# Nanobody mutations against a surface-adhesin protein E-like domain

The target was a surface-adhesin protein E-like domain-containing protein from Caulobacteraceae.

Target sequence: MRPAAAALIAIATVASSGLASAQSSYLWEELGSSDGMTVSYNPLTVRHTDGQVSFLEKVSFASPVPISNGKKMSYYTVEMTIACAADTYAHANYTVYGGDGDVIPNVQDPTPAGMNPIPPEGAPIAFKAKFCK

Starting nanobody, numbered sequentially along the chain: QVQLVESGGGLVQAGGSLRLSCAASGFDVSVWRMEWYRQAPGKEREGVAAIYPGGHGTRYADSVKGRFTISRDNAKNTVYLQMNSLKPEDTAVYYCNVSGGFTSGSSDDYWGQGTQVTVSA

The predicted pose of the binder on its target:
């Protein structure tokens, strides 16, 4: 199931008649996948400002993940910001979704507020490699 | 409040084993990628192992692959690092982390006290 928020954002940013309809159905570009986990981003949300890049990220799981509240996570979305020169990143608006596309509320994002060091592995370092030159 | 507390370190002879624990509070370890990393004196912190949600895999540094195993007990909200066939080169303070881990120059405010592992020849 597509993330509703990302789909609406992509549709809104490309809203022009006729020809744009087919192109506006594009929502997610896959960055990579491994072990049933897929990392994607929405190219229409990419913004470059003052040496930072921000975009909407999605991480999808081929097998729904049981979590401690009794729900199963199928994917999450998060707004990622990368500061290329500082080698840091931030999360905003983290949202977890279940198998029916329902938001699973009250899932704590454990990342410290503000800009955090980019780790040597994982999605932030991969996005740094893609967007920072 | 998010907190990670490492334990289980100690002094061990080369070839021995230790099991490290990372007890988490304030968030659900089952949702997130959890990581172990280590720092020897005078060196940068380096990644050791990572575990992804829901059995979606593990990752290991080449230097520990085949000797170390990361695992998770969601009921205890705890991550483990089983370290076998230890070598003097594994001597370091070991830290756990969530959703991104460490980089060069990271503030010690993100990292707890860690747990010291010392491997004697």
């Amino acid at each position: 199931m597509r993330p509703a928020a990302a789909a609406l954002i992509a549709i809104a940013t490309v809203a022009s008649s006729g020809l744009a309809s087919a192109q506006s159905s594009y929502l997610w570009e896959e960055l990579g996948s491994s072990d049933g986990m897929t990392v994607s981003y929405n190219p229409l949300t990419v913004r470059h400002t003052d040496g930072q890049v921000s975009f909407l990220e999605k991480v999808s799981f081929a097998s729904p993940v049981p979590i401690s509240n009794g729900k199963k996570m199928s994917y999450y979305t998060v707004e990622m910001t990368i500061a290329c020169a500082a080698d840091t990143y931030a999360h905003a608006n983290y949202t977890v979704y279940g198998g029916d596309g329902d938001v699973i509320p009250n899932v704590q994002d454990p990342t410290p507020a503000g800009m955090n060091p980019i780790p040597p592995e994982g999605a932030p370092i991969a996005f740094k490699a893609k967007f920072c030159k | 409040q998010v907190q990670l507390v490492e334990s289980g370190g100690g002094l061990v002879q080369a070839g021995g084993s230790l099991r490290l624990s990372c007890a988490a509070s304030g968030f659900d370890v089952s949702v997130w990628r959890m990581e172990w990393y280590r720092q020897a004196p005078g060196k940068e912190r380096e990644g050791v192992a990572a575990i992804y949600p829901g059995g979606h895999g593990t990752r290991y540094a080449d230097s520990v692959k085949g000797r170390f195993t990361i695992s998770r007990d969601n009921a205890k909200n705890t991550v483990y690092l089983q370290m076998n066939s230890l070598k003097p080169e594994d001597t370091a303070v070991y830290y756990c982390n969530v959703s991104g881990g460490f980089t060069s120059g990271s503030s010690d405010d993100y990292w707890g006290q860690g747990t010291q592992v010392t491997v004697s020849a």

Nothing here was measured; all structures and outcomes were computed predictions.

## CDR1 and CDR3 around target S68 and P110

Step 1 combined the binder mutations D28->T, Y52->S, G100->W and T103->V. D28 had hydrogen-bonded to target S68, Y52 had rested on target M37, G100 had grazed target Y89, and T103 had lacked a steady partner. Once mutated, the binder was predicted to bind far more loosely. No reliable pose emerged, and no single mutation could be blamed.

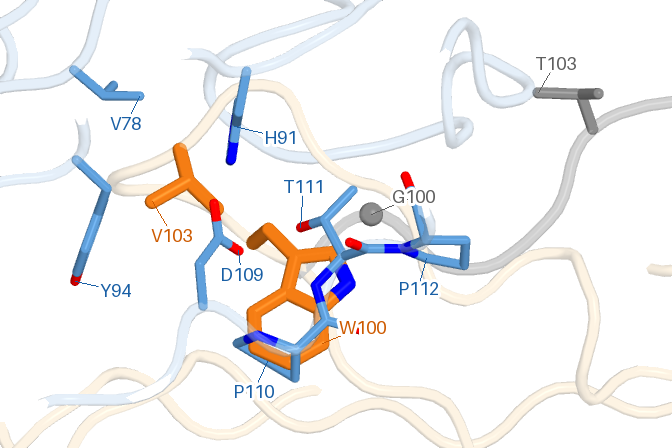
T103->V and G100->W overlaid on the parent pose near target H91, Y94 and P110, with old side chains gray, new ones orange and target residues blue. Dashes in these pictures mark polar contacts in a single prediction; some don't hold up in repeat predictions, and the text doesn't count them.

Step 2 made D28->N, changing the aspartate that bonded to both backbone and side chain of target S68. With it in place, the modelled binder fell far short of the parent sequence. Its placement was uncertain, but since asparagine is similar in size, the carboxylate itself probably mattered.

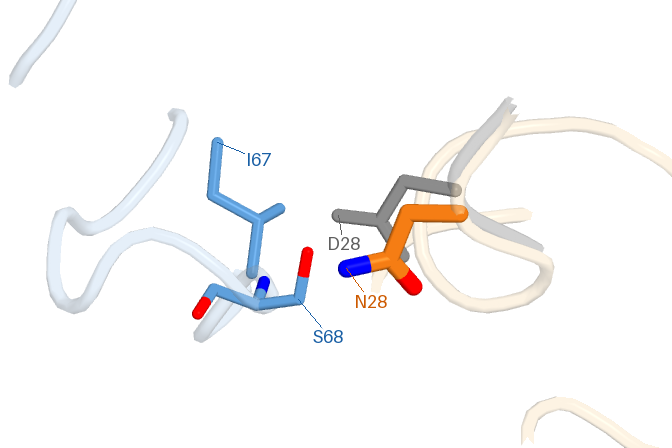
D28->N overlaid on the parent pose beside target I67 and S68.

Step 3 made V98->Y in CDR3, where valine lay against target P110. Against the parent sequence, the variant lost on predicted affinity. It had no dependable pose; the ring may have been too large for this spot.

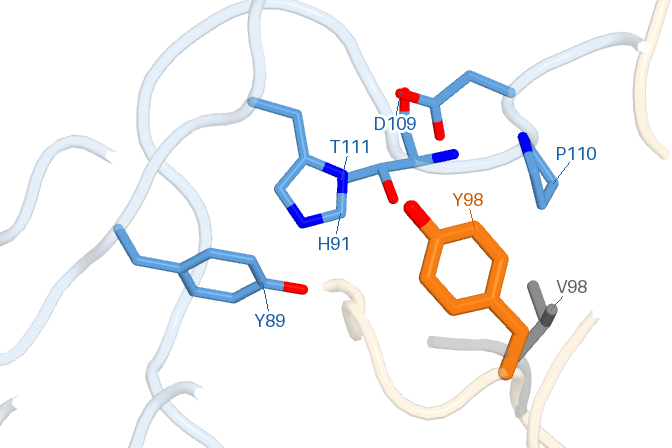
V98->Y overlaid on the parent pose near target Y89, H91 and P110.

Step 4 made G26->K in CDR1, at a glycine that skimmed target Q108. The computed effect was to reduce binding. With the pose unresolved, contacts offered no explanation.

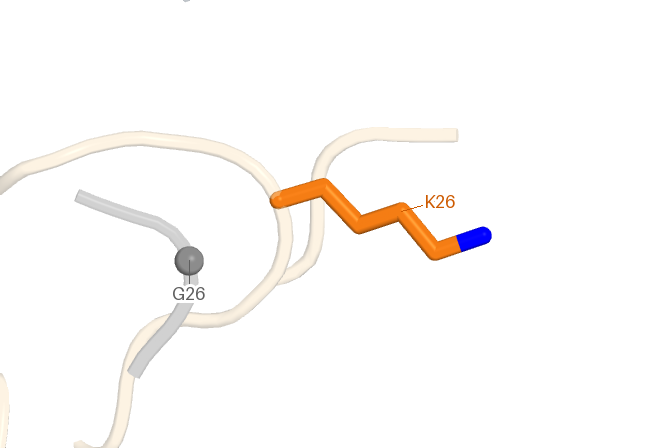
G26->K, with no target residue close enough to draw.

Step 5 returned to the valine on target P110 with V98->I. As modelled, it impaired binding. The pose was again uncertain, but both larger replacements had now lost, suggesting little spare room.

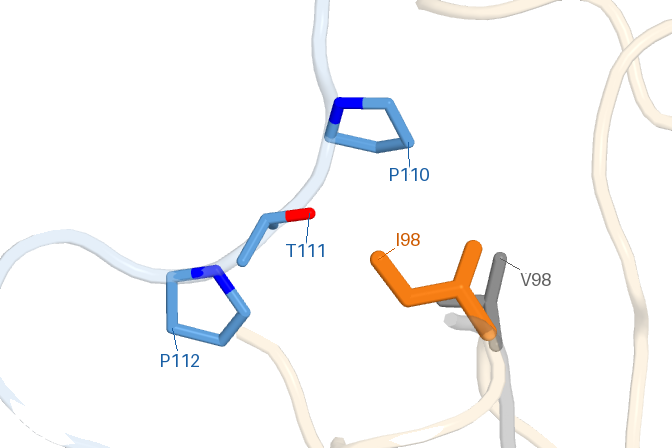
V98->I beside target P110, T111 and P112.

## CDR2 at target D35 and CDR3 at target H91

Step 6 made Y52->L, replacing the CDR2 ring that rested on target M37. Once it carried leucine, the binder was predicted to bind more tightly. The pose shifted: L52 touched target D35 and M37, binder S30 bonded to the backbone of target P66, and binder F102 reached target M37 and V59. The smaller side chain probably let the loops settle better. L52 was carried forward.

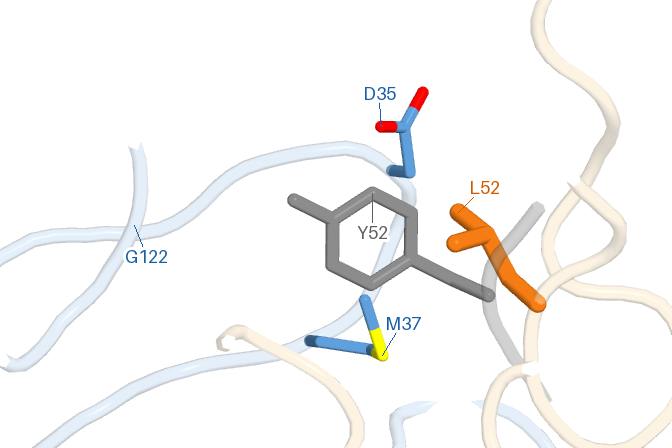
Y52->L near target D35, M37 and G122.

Step 7 made G100->K, where glycine had only brushed target Y76, Y94 and T111. With lysine in place, the modelled binder outbound the parent sequence. K100 lay against target Y76, H91, Y94 and P110, hydrogen-bonded to target H91 and T111, and formed a salt bridge with target D109. Its long chain apparently filled an aromatic-lined space while its amine found polar partners. K100 joined the parent sequence.

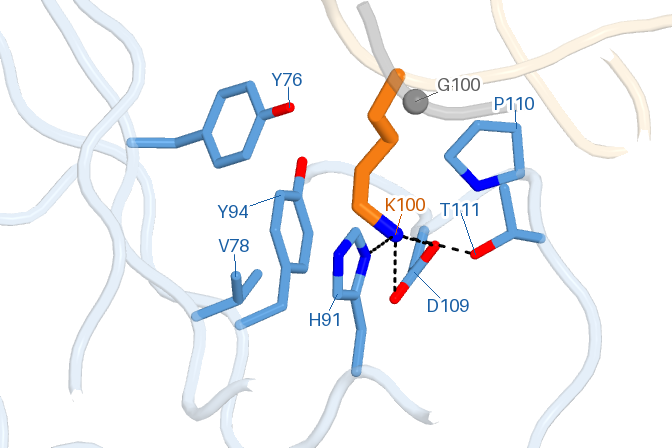
G100->K among target Y76, H91, Y94, D109 and T111.

Step 8 combined I51->L, K100->W, T103->S and D109->S. Beyond K100's network, T103 had touched target P124, binder D109 had grazed target P112, and I51 had made no lasting contact. Against the parent sequence, the variant lost heavily on predicted affinity. No trustworthy pose resulted; swapping lysine for a bulky ring was one plausible cause.

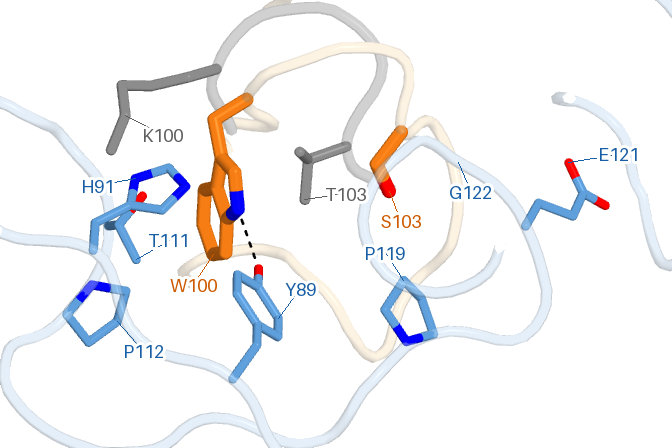
K100->W and T103->S near target Y89, H91, P119 and E121.

Step 9 made F102->S, removing a CDR3 ring that sat against target S33, S34, M37 and V39. The computed effect was a large drop in binding. The binder could not be placed reliably, suggesting that this parent depended on the ring's hydrophobic packing.

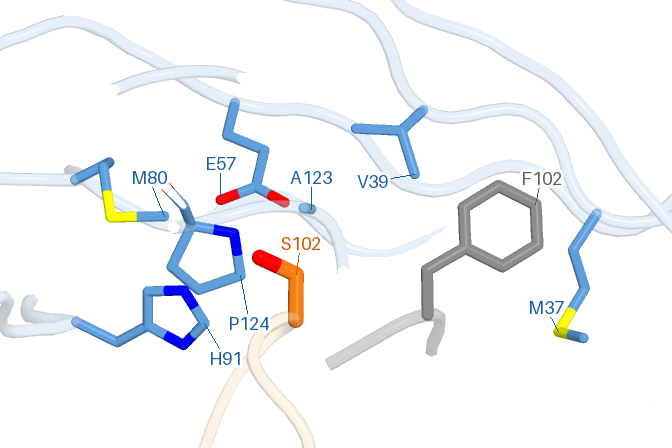
F102->S overlaid on the parent pose near target M37, V39 and P124.

## CDR3 along target N116 to E121, with CDR1 and CDR2

Step 10 combined L52->V, K100->M, S107->D and D108->V. L52 had touched target D35, K100 the site around target H91, and D108 target N116 and P117, while S107 had skimmed that proline. As modelled, the set severely impaired binding. The pose was unresolved. Methionine cannot form lysine's salt bridge, which may have contributed.

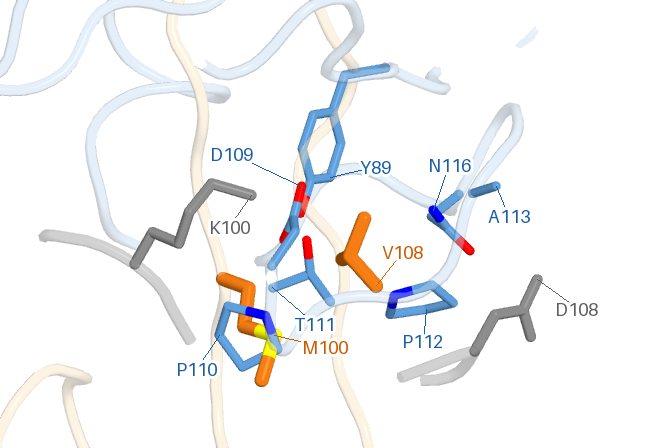
K100->M and D108->V overlaid on the parent pose near target D109, T111 and N116.

Step 11 combined K100->R, S104->T, S106->L and S107->H. K100 had paired with target D109, S104 and S106 had bonded to the target backbone at E121 and P117 respectively, and S107 had grazed target P117. Once mutated, the binder was predicted to bind more loosely. R100 kept the salt bridge, T104 kept the backbone bond, and H107 bonded to target Y89. L106 traded its hydrogen bond for packing against target P119 and P120, and binder D108 left target P117, so a weaker hold there may explain the loss.

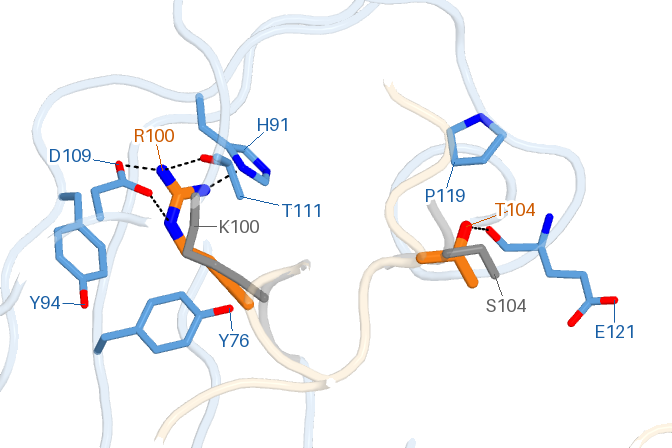
K100->R and S104->T near target H91, D109, P119 and E121.

Step 12 combined F27->D, S104->R, S106->A and D108->S. F27 had covered target Q108 and P110, both serines had bonded to the target backbone, and D108 had touched target N116 and P117. With these in place, the modelled binder badly underperformed the parent sequence. It had no reliable pose, perhaps because CDR1 packing and CDR3 contacts were disturbed together.

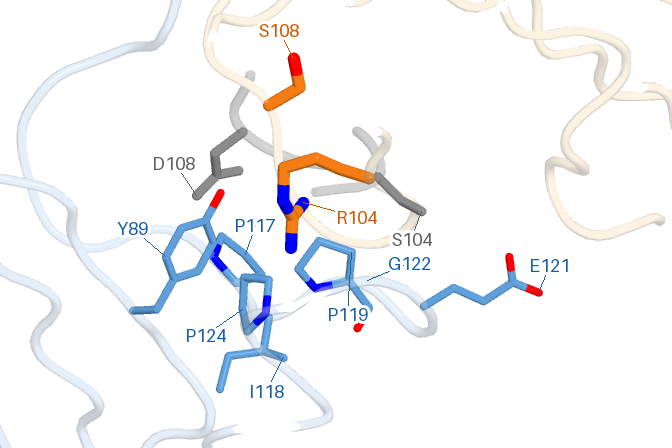
S104->R and D108->S overlaid on the parent pose near target P117, P119 and E121.

Step 13 made L52->V alone, shortening the side chain on target D35. Against the parent sequence, it lost on predicted affinity. The pose shifted, V52 met target M37 instead, and binder W32 and P53 lost some packing while D28, S30 and V31 gained some. Leucine had now beaten both tyrosine and valine, suggesting that an intermediate size fitted best.

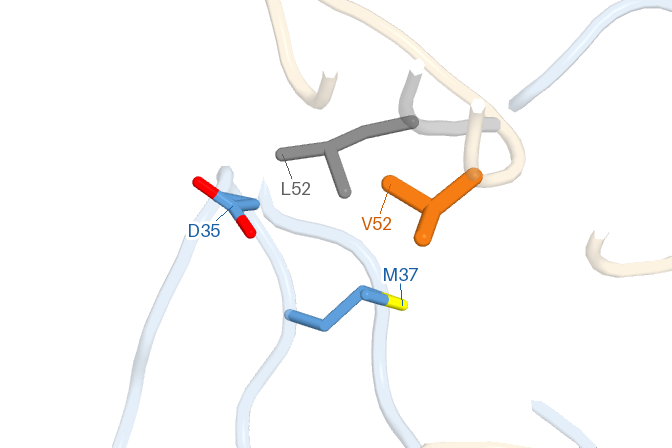
L52->V beside target D35 and M37.

Step 14 combined K100->L, G105->P, S106->A and D108->G. K100 had held its polar network, G105 had brushed target P119, S106 had bonded to target P117, and D108 had touched target N116 and P117. The computed effect was to reduce binding. L100 reached only target H91 and P110, A106 hardly met the target, and P105 and G108 had no steady partners. The lost polar bonds were a likely cause.

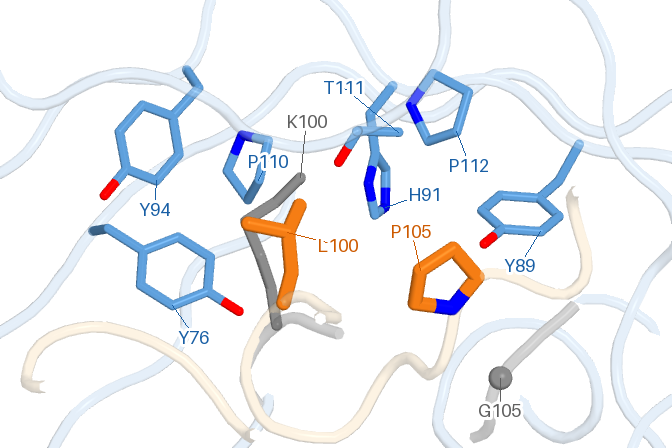
K100->L and G105->P with target Y89, H91 and P110.

Step 15 paired L52->R with S104->Y. L52 had rested on target D35, and S104 had bonded to the backbone of target E121. As modelled, the pair impaired binding. R52 touched target D35 and M37 and bonded to the backbone of target S34, whereas Y104 made no stable contact. Losing the hold on target E121 may have outweighed the new bond.

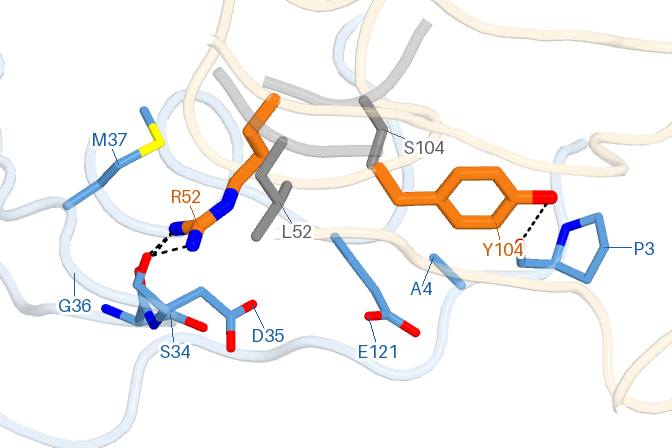
L52->R and S104->Y near target S34, D35, M37 and E121.

## CDR3 near target Y89 and CDR1 at target P66

Step 16 paired G101->D with D109->G. G101 had only grazed target M37 and Y76, and binder D109 target P112. Once it carried both mutations, the binder was predicted to bind far more tightly. In a shifted pose, D101 lay against target H91 and P124, despite the like charge of nearby target E57, and G109 skimmed target T111 and P112. Binder D28 and V31 gained packing while W32 and P53 lost some. CDR3 may have seated better, though neither mutation could be credited alone. Both were kept.

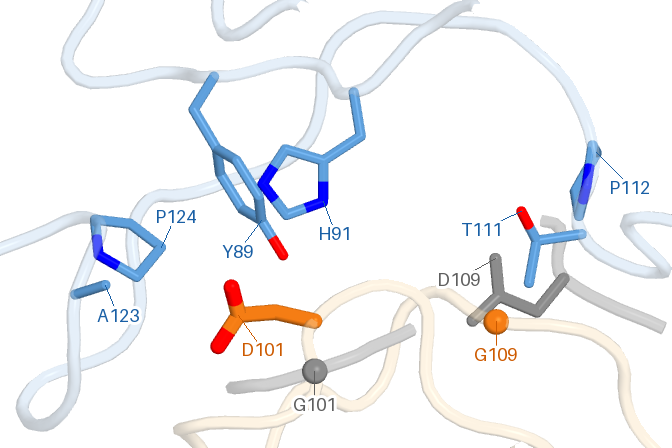
G101->D and D109->G near target H91, P112 and P124, with the previous binder overlaid on the new pose.

Step 17 combined S30->Q, F102->S, S106->D and D108->G. In this parent, S30 had touched target I67, F102 target F61 and Y76, and D108 target N116, while S106 had bonded to target Y89. With these in place, the modelled binder outbound the parent sequence, and all four were kept. Q30 lay against target P66 and bonded to its backbone, while the other three made only glancing contact. New hydrogen bonds from binder K100 to target N116 and from binder D101 to target H91 may have helped. F102->S had been very costly in step 9, so the rearranged interface probably relied less on that ring.

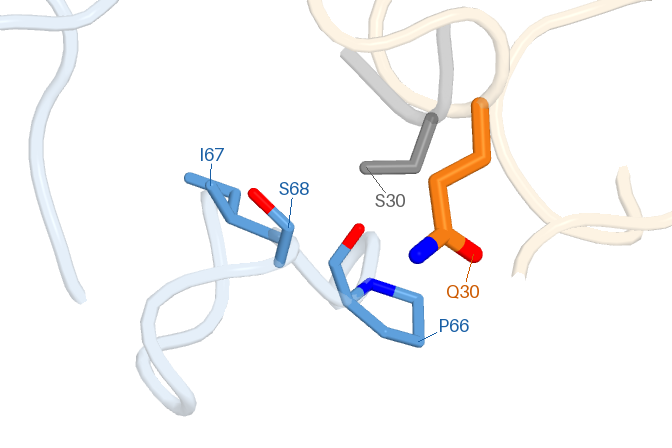
S30->Q beside target P66, I67 and S68.

## The whole interface

The best design came from step 17 and carried S30->Q, Y52->L, G100->K, G101->D, F102->S, S106->D, D108->G and D109->G. It was predicted to bind far better than the starting nanobody, with a confidently modelled interface.

Final sequence: QVQLVESGGGLVQAGGSLRLSCAASGFDVQVWRMEWYRQAPGKEREGVAAILPGGHGTRYADSVKGRFTISRDNAKNTVYLQMNSLKPEDTAVYYCNVSKDSTSGDSGGYWGQGTQVTVSA

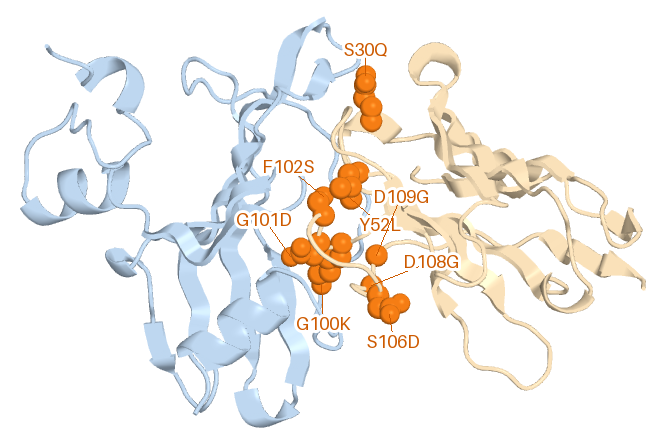
The final complex, with the target pale blue, the binder pale orange and side chains that differ from the start as orange spheres.

The predictions favored keeping binder V2, F27, W32 and a compact V98 as a hydrophobic cluster on target P110, with D28 bonding to target S68. In CDR2 they favored a medium-sized leucine at 52, alongside the unchanged P53 and H56 on target F61 and the R59 salt bridge to target D35.

In CDR3 they favored lysine at 100, whose long, polar-tipped chain ended up bonding to target G114 and N116 rather than target D109. Aspartate at 101, against target H91, was favored together with glycine at binder position 109.

They disfavored asparagine at 28, lysine at 26, larger residues at 98 and valine at 52. Every replacement of K100 or S104 also lost, though always alongside other mutations. Removing the F102 ring was tolerated only in combination, after its surroundings had changed.